Biochemist: How does a nanobody hold a largely helical surface where greasy side chains lie beside carboxylates that are costly to pull out of water? The target is the hydrogenase maturation factor HypA from Helicobacter.

Target sequence: MHEYSVVAALLETCMEYLESNNATAVTSIKISIGQRANIDKTLLESAFDVLKADFPQISNAKIDIITKKLMLTCKDCGGEFHNLSNPTYPFCNGKNTQITQGRDILLESLELEIKEKK

Starting nanobody: QVQLVESGGGLVQAGGSLRLSCGASGTDRSFILWGWYRQASGKQRELVASILLSGTTNYADSVKGRFTISRDNAKNTVYLQMNSLKPEDTAVYYCKALRDDLFGVPVYWGQGTQVTVSS

In silico complex, binder last:
Amino acid sequence: MHEYSVVAALLETCMEYLESNNATAVTSIKISIGQRANIDKTLLESAFDVLKADFPQISNAKIDIITKKLMLTCKDCGGEFHNLSNPTYPFCNGKNTQITQGRDILLESLELEIKEKK
Amino acid sequence: QVQLVESGGGLVQAGGSLRLSCGASGTDRSFILWGWYRQASGKQRELVASILLSGTTNYADSVKGRFTISRDNAKNTVYLQMNSLKPEDTAVYYCKALRDDLFGVPVYWGQGTQVTVSS
């Protein structure tokens, strides 16, 4: 998924919230991106600046992008680790591991402005 | 090379209708976003309407209820149906397209088409 497609999905979500809340603007957006999400934070910010121009209800919103580390958890012993090249937990040699953080892009919060229509 | 070409502009009486089209050539890939902008003489270019691949639309307050944006992904074409036209809608109308390209420029603009609404 490319950064422009991610921002497009974000804008769709913002527009849905604006409509459902009868809001006039989005004032603040906070999202998190995982280390393994294959998303560049700087390019995502640039894509947001490009795409938001078509959405004046959103174009003045402050965006805060938080990066979350990749985290694997061993299901055998519950240990956590960050080995990107080897999914084997190094202390118990368990291979039953699962990524528990750092794969996702999440909308953390959204602030809206409600104004009377003129 | 991607090229956008607008059509459908012209002279129309107030209260009339026009339908603008913008087609893309030089690509078989869909665009994430299409938009229509307009620029009246001596003014800044302003957004008129936009549409995402999903069909989610946005309109400037000045055109809501009068203009409708739509897209035909199979033809790589965007449309703007303009009804109840007013003299203040007089402007050059530009189409805009955006794609998520790994190479080159992500935003494309058309050359513009003149719309003139007489009173």

Structural biologist: It has to cover the first kind and supply polar partners for the second. All structures and effects here are computed predictions, not measurements. Numbering runs sequentially along each chain, without an antibody scheme. Initially, binder Ile32, Leu33 and Leu98 together cover target Tyr4, Leu51 and Phe55, while binder Tyr37, Ser50 and Lys96 engage target Asp54.

Biochemist: Would Val105Ala in CDR3 be worth keeping?

Structural biologist: Yes, predicted binding improves, and this becomes the working design. Neither side chain touches the target consistently, and binder Asp100 loses a hydrogen bond to target Ser5, so the contacts don't explain the gain.

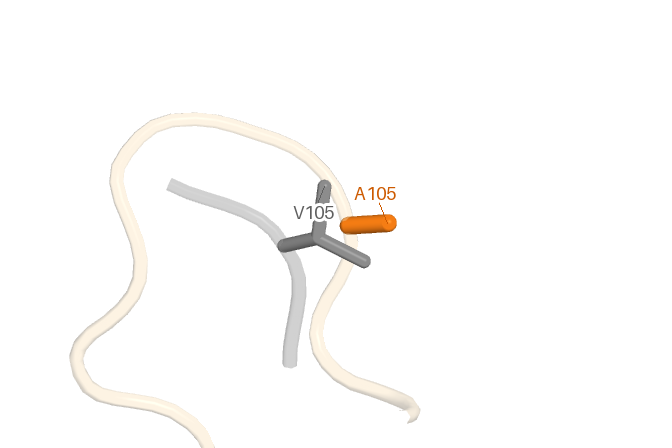
Val105Ala, with the old side chain gray and the new one orange; target residues, blue in close-ups, are too distant to appear. Each close-up shows one of several predicted models, with close polar atoms joined by dashes; the text follows the consensus of the predictions, so the two can differ.

Biochemist: Is Thr56Tyr with Thr57Leu in CDR2, plus Asp100Leu in CDR3, a neutral change?

Structural biologist: No, it's predicted to be very detrimental and is dropped. Thr56 lay against target Glu12 and Met15, Thr57 grazed Met15, and Asp100 met Tyr4 and hydrogen-bonded to the Met1 backbone. The variant cannot be placed reliably. Crowding or the loss of that bond could be responsible.

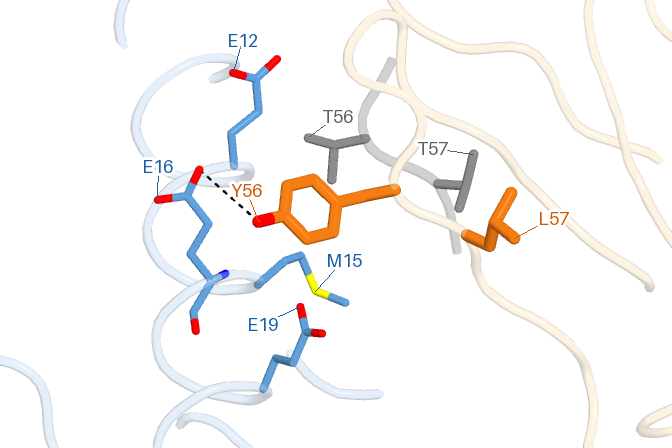
Thr56Tyr and Thr57Leu with target Glu12, Met15, Glu16 and Glu19.

Biochemist: Is Ser54Arg in CDR2 bad news for binding?

Structural biologist: No, the prediction is good news, and it joins the working design. Serine hydrogen-bonded to target Glu12; arginine does so through its backbone and still rests against that residue. A positive charge beside the carboxylate plausibly helps. Binder Ser50 also shifts its hydrogen bond from the backbone of target Asp54 to the side chain.

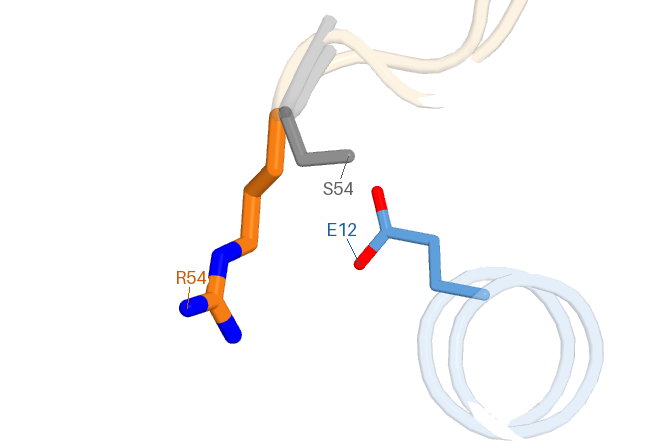
Ser54Arg with target Glu12.

Biochemist: Would Ile32Leu in CDR1, with Thr57Ser and Asn58Ala in CDR2, strengthen the grip?

Structural biologist: No, the modelled grip weakens greatly, so the working design stands. Ile32 touched target Leu51, Thr57 brushed Met15 and Phe55, and Asn58 lay on Phe55 while hydrogen-bonding to Gln57 and the Asp54 backbone. With no dependable new pose, no single mutation can be blamed.

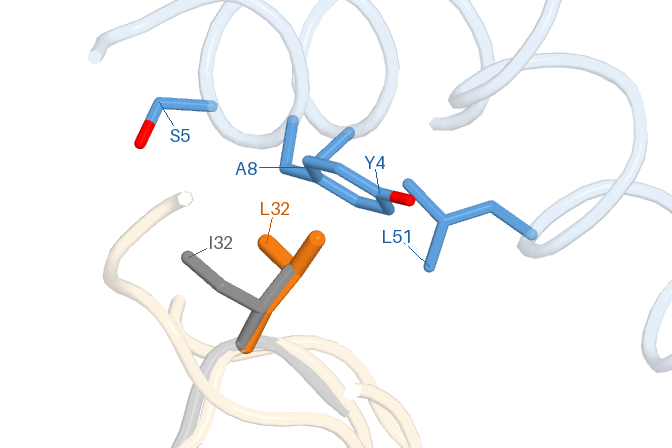
Ile32Leu overlaid on the earlier pose, with target Tyr4, Ser5, Ala8 and Leu51.

Biochemist: Does the reversion Arg54Ser, with Leu98Ile and Gly104Thr in CDR3, favour binding or disfavour it?

Structural biologist: It disfavours predicted binding and isn't kept. Ser54 hydrogen-bonds to target Glu12 but offers no charge. Leu98 reached target Tyr4 and Leu51, whereas isoleucine, branching nearer the backbone, meets Val50 instead. Position 104 only skims Tyr4 either way. Lost charge or displaced packing may account for the decline.

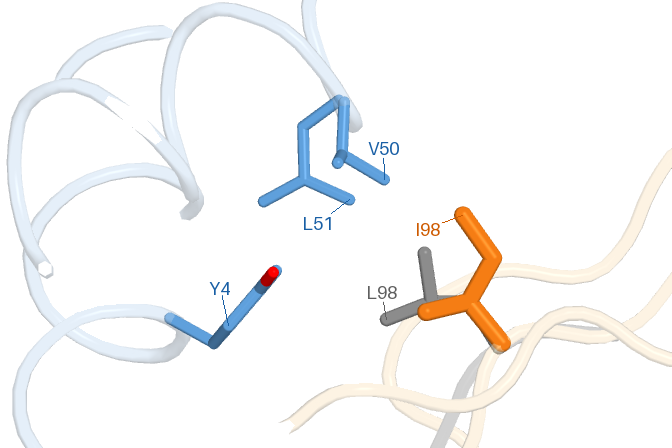
Leu98Ile with target Tyr4, Val50 and Leu51.

Biochemist: Would Thr57Ser and Asn58Ala be worth keeping alongside Leu102Arg in CDR3?

Structural biologist: Yes, predicted binding improves greatly, and all three enter the working design. Ala58 gives up asparagine's hydrogen bonds but stays on target Phe55, and Ser57 still brushes Met15 and Phe55. Arg102 loses leucine's faint touch on target Met1. Binder Ile32 and Leu52 now reach target Ala8, so the interface may settle differently, though the credit can't be divided.

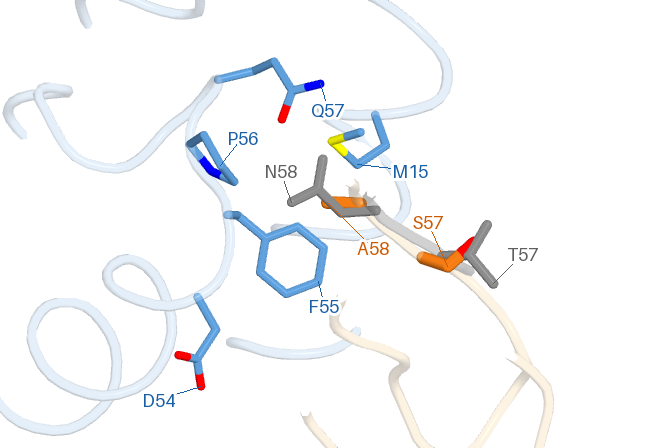
Asn58Ala and Thr57Ser with target Met15, Asp54, Phe55, Pro56 and Gln57.

Biochemist: Is Tyr59Gln in CDR2 neutral for binding?

Structural biologist: Yes, about neutral in the prediction, so it isn't adopted. Tyrosine grazes target Pro56, and glutamine grazes both Pro56 and Gln57, which suggests a rim position contributing little.

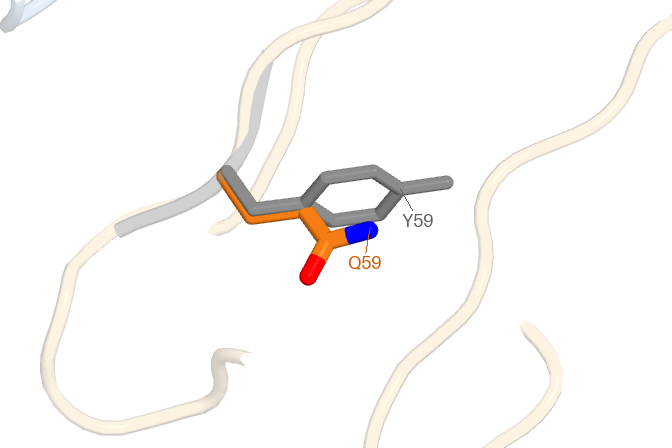
Tyr59Gln, with no target residue near enough to draw.

Biochemist: Is Tyr59Lys bad news, then?

Structural biologist: Neither good nor bad for predicted binding, and the working design stays. Lysine makes the same glancing contacts as glutamine, so charge seems to add little here.

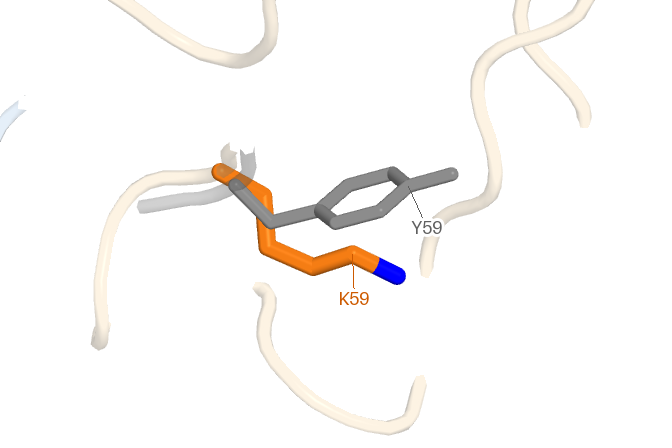
Tyr59Lys, with no target residue near enough to draw.

Biochemist: Would Phe103Tyr in CDR3 tighten the grip?

Structural biologist: No, computed binding stays roughly where it was, and phenylalanine remains. Neither ring has a lasting target contact, so the added hydroxyl apparently finds no useful partner.

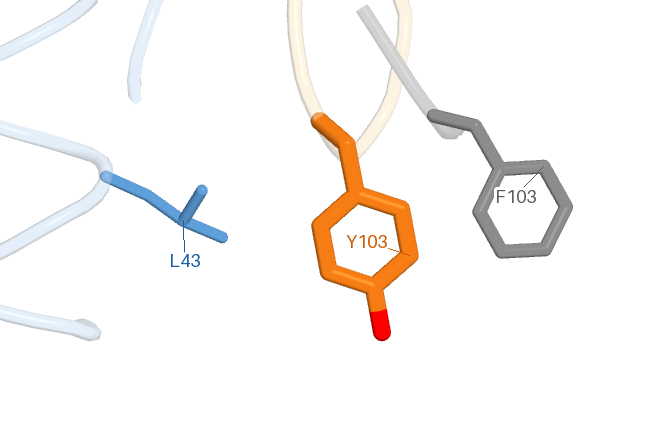
Phe103Tyr with target Leu43.

Biochemist: Does Ser50Asn in CDR2 favour binding or disfavour it?

Structural biologist: It strongly disfavours modelled binding and is discarded. Like serine, asparagine sits against target Asp54 and bonds to its backbone, and it also reaches Phe55. Neighbours gain some contacts, but binder Leu33 loses target Leu51, and binder Leu98 loses target Tyr4. The larger side chain may push that hydrophobic patch out of register.

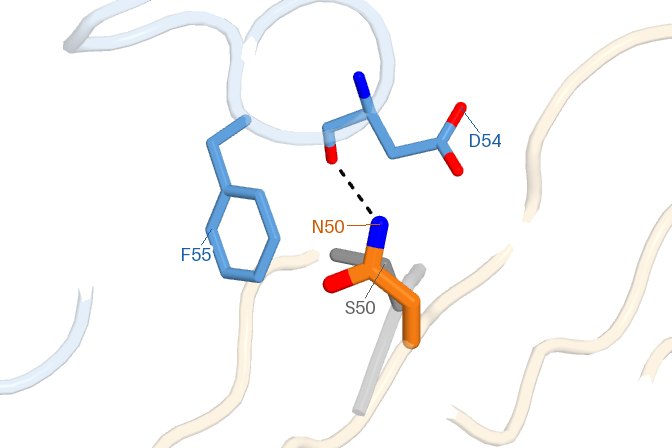
Ser50Asn with target Asp54 and Phe55.

Biochemist: Would Ser50Thr be worth adopting?

Structural biologist: No, predicted binding falls steeply, so serine stays. No trustworthy pose emerges, although threonine retains a hydroxyl that could bond to the target's Asp54 backbone. Taken with asparagine, this suggests there is little room even for an extra methyl group.

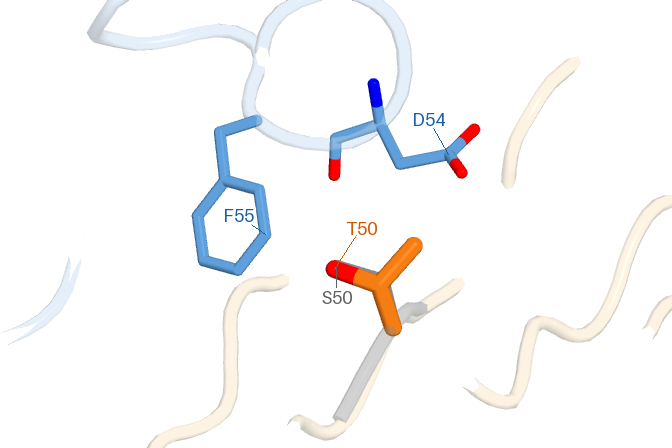
Ser50Thr overlaid on the earlier pose, with target Asp54 and Phe55.

Biochemist: Is Ile32Ser a neutral change?

Structural biologist: No, it's computed to be highly detrimental and is left out. Isoleucine covered target Tyr4 and Ala8, and with serine the binding arrangement becomes uncertain. A short polar side chain probably cannot shield that nonpolar surface from water.

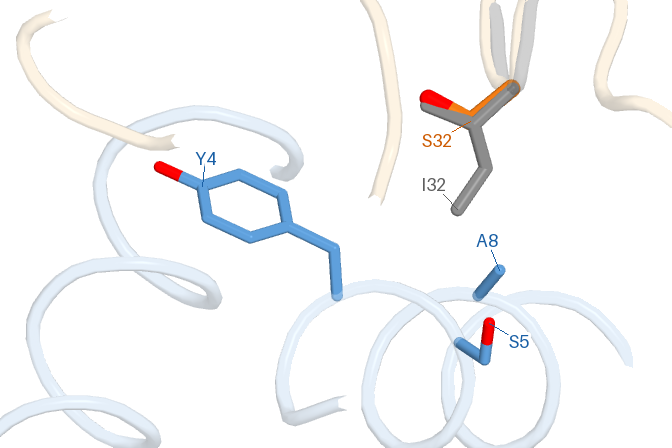
Ile32Ser overlaid on the earlier pose, with target Tyr4, Ser5 and Ala8.

Biochemist: Are Leu33Asn, Arg54Pro and Leu98Tyr, one in each CDR, bad news together?

Structural biologist: Yes, very bad for predicted binding, and none is kept. Leu33 lay on target Leu51 and Asp54, Leu98 on Tyr4 and Leu51, and binder Arg54 had by now formed a salt bridge with target Glu12. The variant has no reliable placement. Added polarity, lost charge, proline's constrained backbone or aromatic bulk could each contribute.

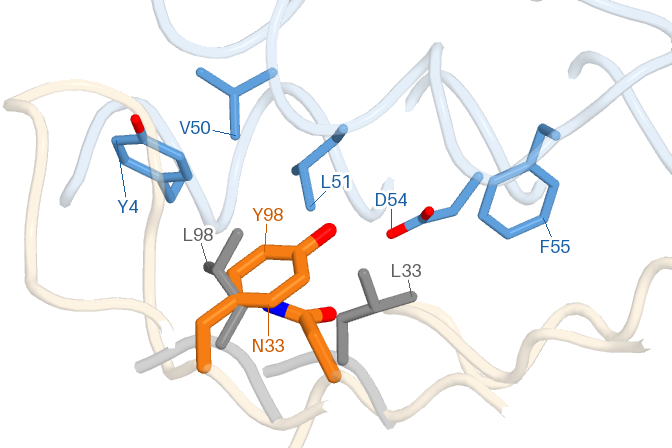
Leu33Asn and Leu98Tyr overlaid on the earlier pose, with target Tyr4, Val50, Leu51, Asp54 and Phe55.

Biochemist: Would Ser50Glu, Leu98Phe and Asp100Gly strengthen the hold?

Structural biologist: No, the expected hold is far weaker, and the working design is unchanged. Without a credible pose I can only infer why. Glutamate would bring bulk and like charge to target Asp54, while the other mutations replace side chains that rested on target Tyr4.

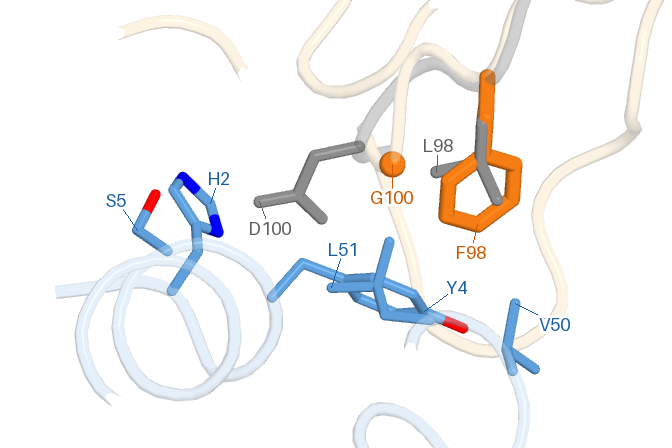
Leu98Phe and Asp100Gly overlaid on the earlier pose, with target His2, Tyr4, Ser5, Val50 and Leu51.

Biochemist: Do Ile32Leu and Trp34Met in CDR1, with Tyr59Gln, favour binding or disfavour it?

Structural biologist: They favour predicted binding and make the new working design. Leu32 preserves the contacts with target Tyr4 and Ala8, position 34 has no persistent target contact before or after, and Gln59 skims target Pro56 and Gln57. Binder Asp100 regains its hydrogen bond to target Ser5, which may help, but the gain can't be assigned to one mutation. Ile32Leu, Thr57Ser and Asn58Ala, which fared so poorly as a trio, are now all present, so context evidently matters.

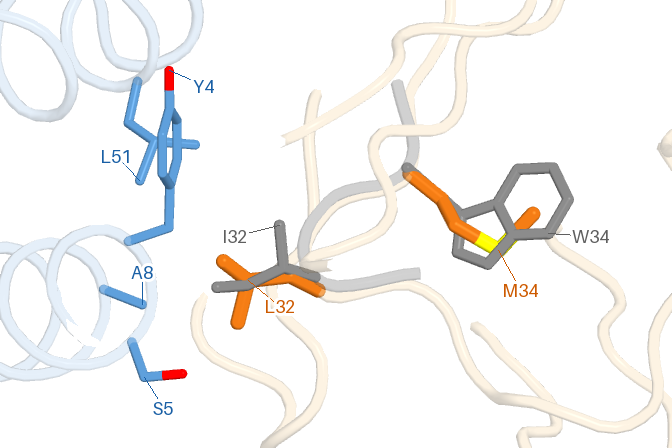
Ile32Leu and Trp34Met with target Tyr4, Ser5, Ala8 and Leu51.

Biochemist: Would Leu33Gln, with Arg102Lys and Gly104Arg in CDR3, be worth keeping?

Structural biologist: No, computed binding declines sharply, and the variant, lacking a convincing pose, is set aside. Arg102 and Gly104 only brushed target Met1, whereas Leu33 pressed against target Leu51 and Asp54. I suspect the polar replacement at 33, though arginine in place of glycine could also disturb CDR3.

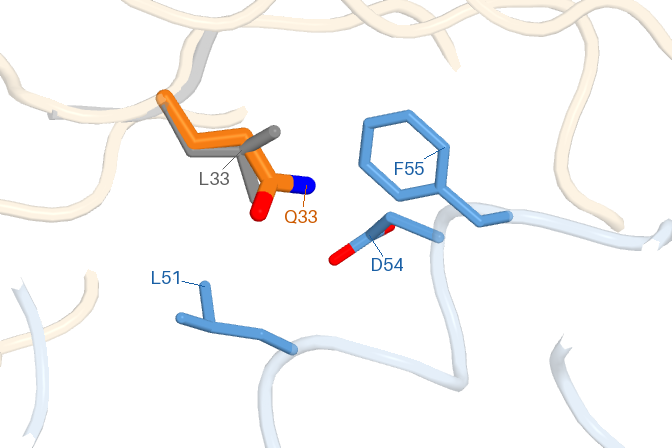
Leu33Gln overlaid on the earlier pose, with target Leu51, Asp54 and Phe55.

Biochemist: Is Leu98Lys neutral as far as binding goes?

Structural biologist: No, it's predicted to be severely detrimental, so leucine stays. The complex is no longer well defined. Lysine would put a charge where leucine met target Tyr4 and Leu51, and burying it there is probably costly.

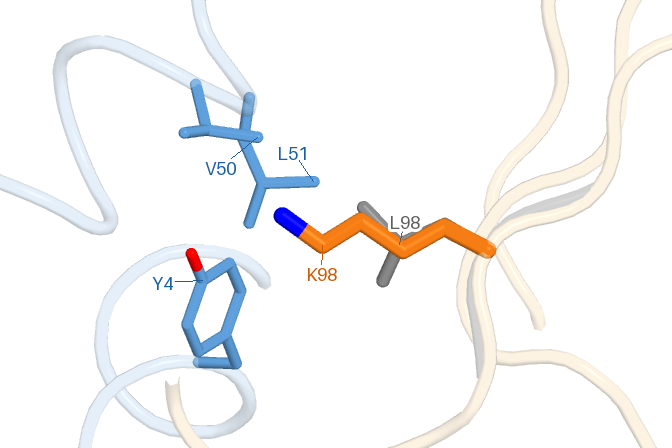
Leu98Lys overlaid on the earlier pose, with target Tyr4, Val50 and Leu51.

Biochemist: Which design comes out best overall?

Structural biologist: The one carrying Ile32Leu, Trp34Met, Ser54Arg, Thr57Ser, Asn58Ala, Tyr59Gln, Leu102Arg and Val105Ala. Its interface is confidently modelled, and its predicted binding is far better than at the start.

Its sequence: QVQLVESGGGLVQAGGSLRLSCGASGTDRSFLLMGWYRQASGKQRELVASILLRGTSAQADSVKGRFTISRDNAKNTVYLQMNSLKPEDTAVYYCKALRDDRFGAPVYWGQGTQVTVSS

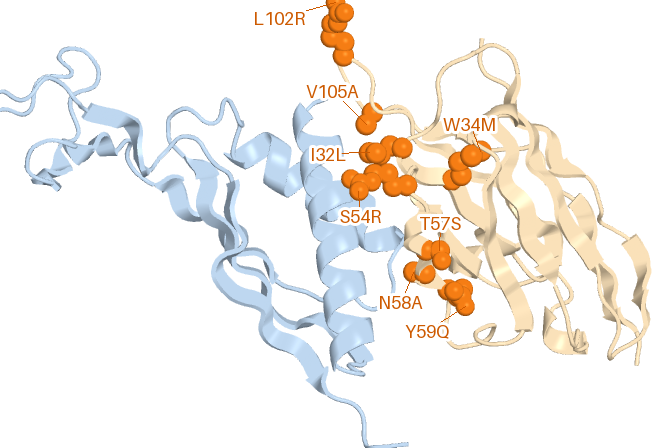
The whole complex, with the target pale blue, the binder pale orange and side chains that differ from the start as orange spheres.

Biochemist: So what does this target want from a binder?

Structural biologist: The predictions favour aliphatic side chains at binder positions 32, 33 and 98, here all leucine, over target Tyr4, Ala8 and Leu51. They favour surrounding target Asp54 with a small serine at 50, a hydrogen bond from Tyr37 and a salt bridge from Lys96, though the last two are never varied. Arginine at binder 54 suits target Glu12. Binder Leu52 and Ala58 cover target Phe55, Thr56 lies on Glu12 and Met15, and Asp100 bonds to the target's N-terminal segment.

They disfavour enlarging binder Ser50, putting serine at 32 or a charge at 98. Polar residues at 33 and aromatics at 98 also look risky, though they appear only in combinations. Binder positions 59 and 103 seem tolerant of the replacements tried, with little predicted gain from changing either alone.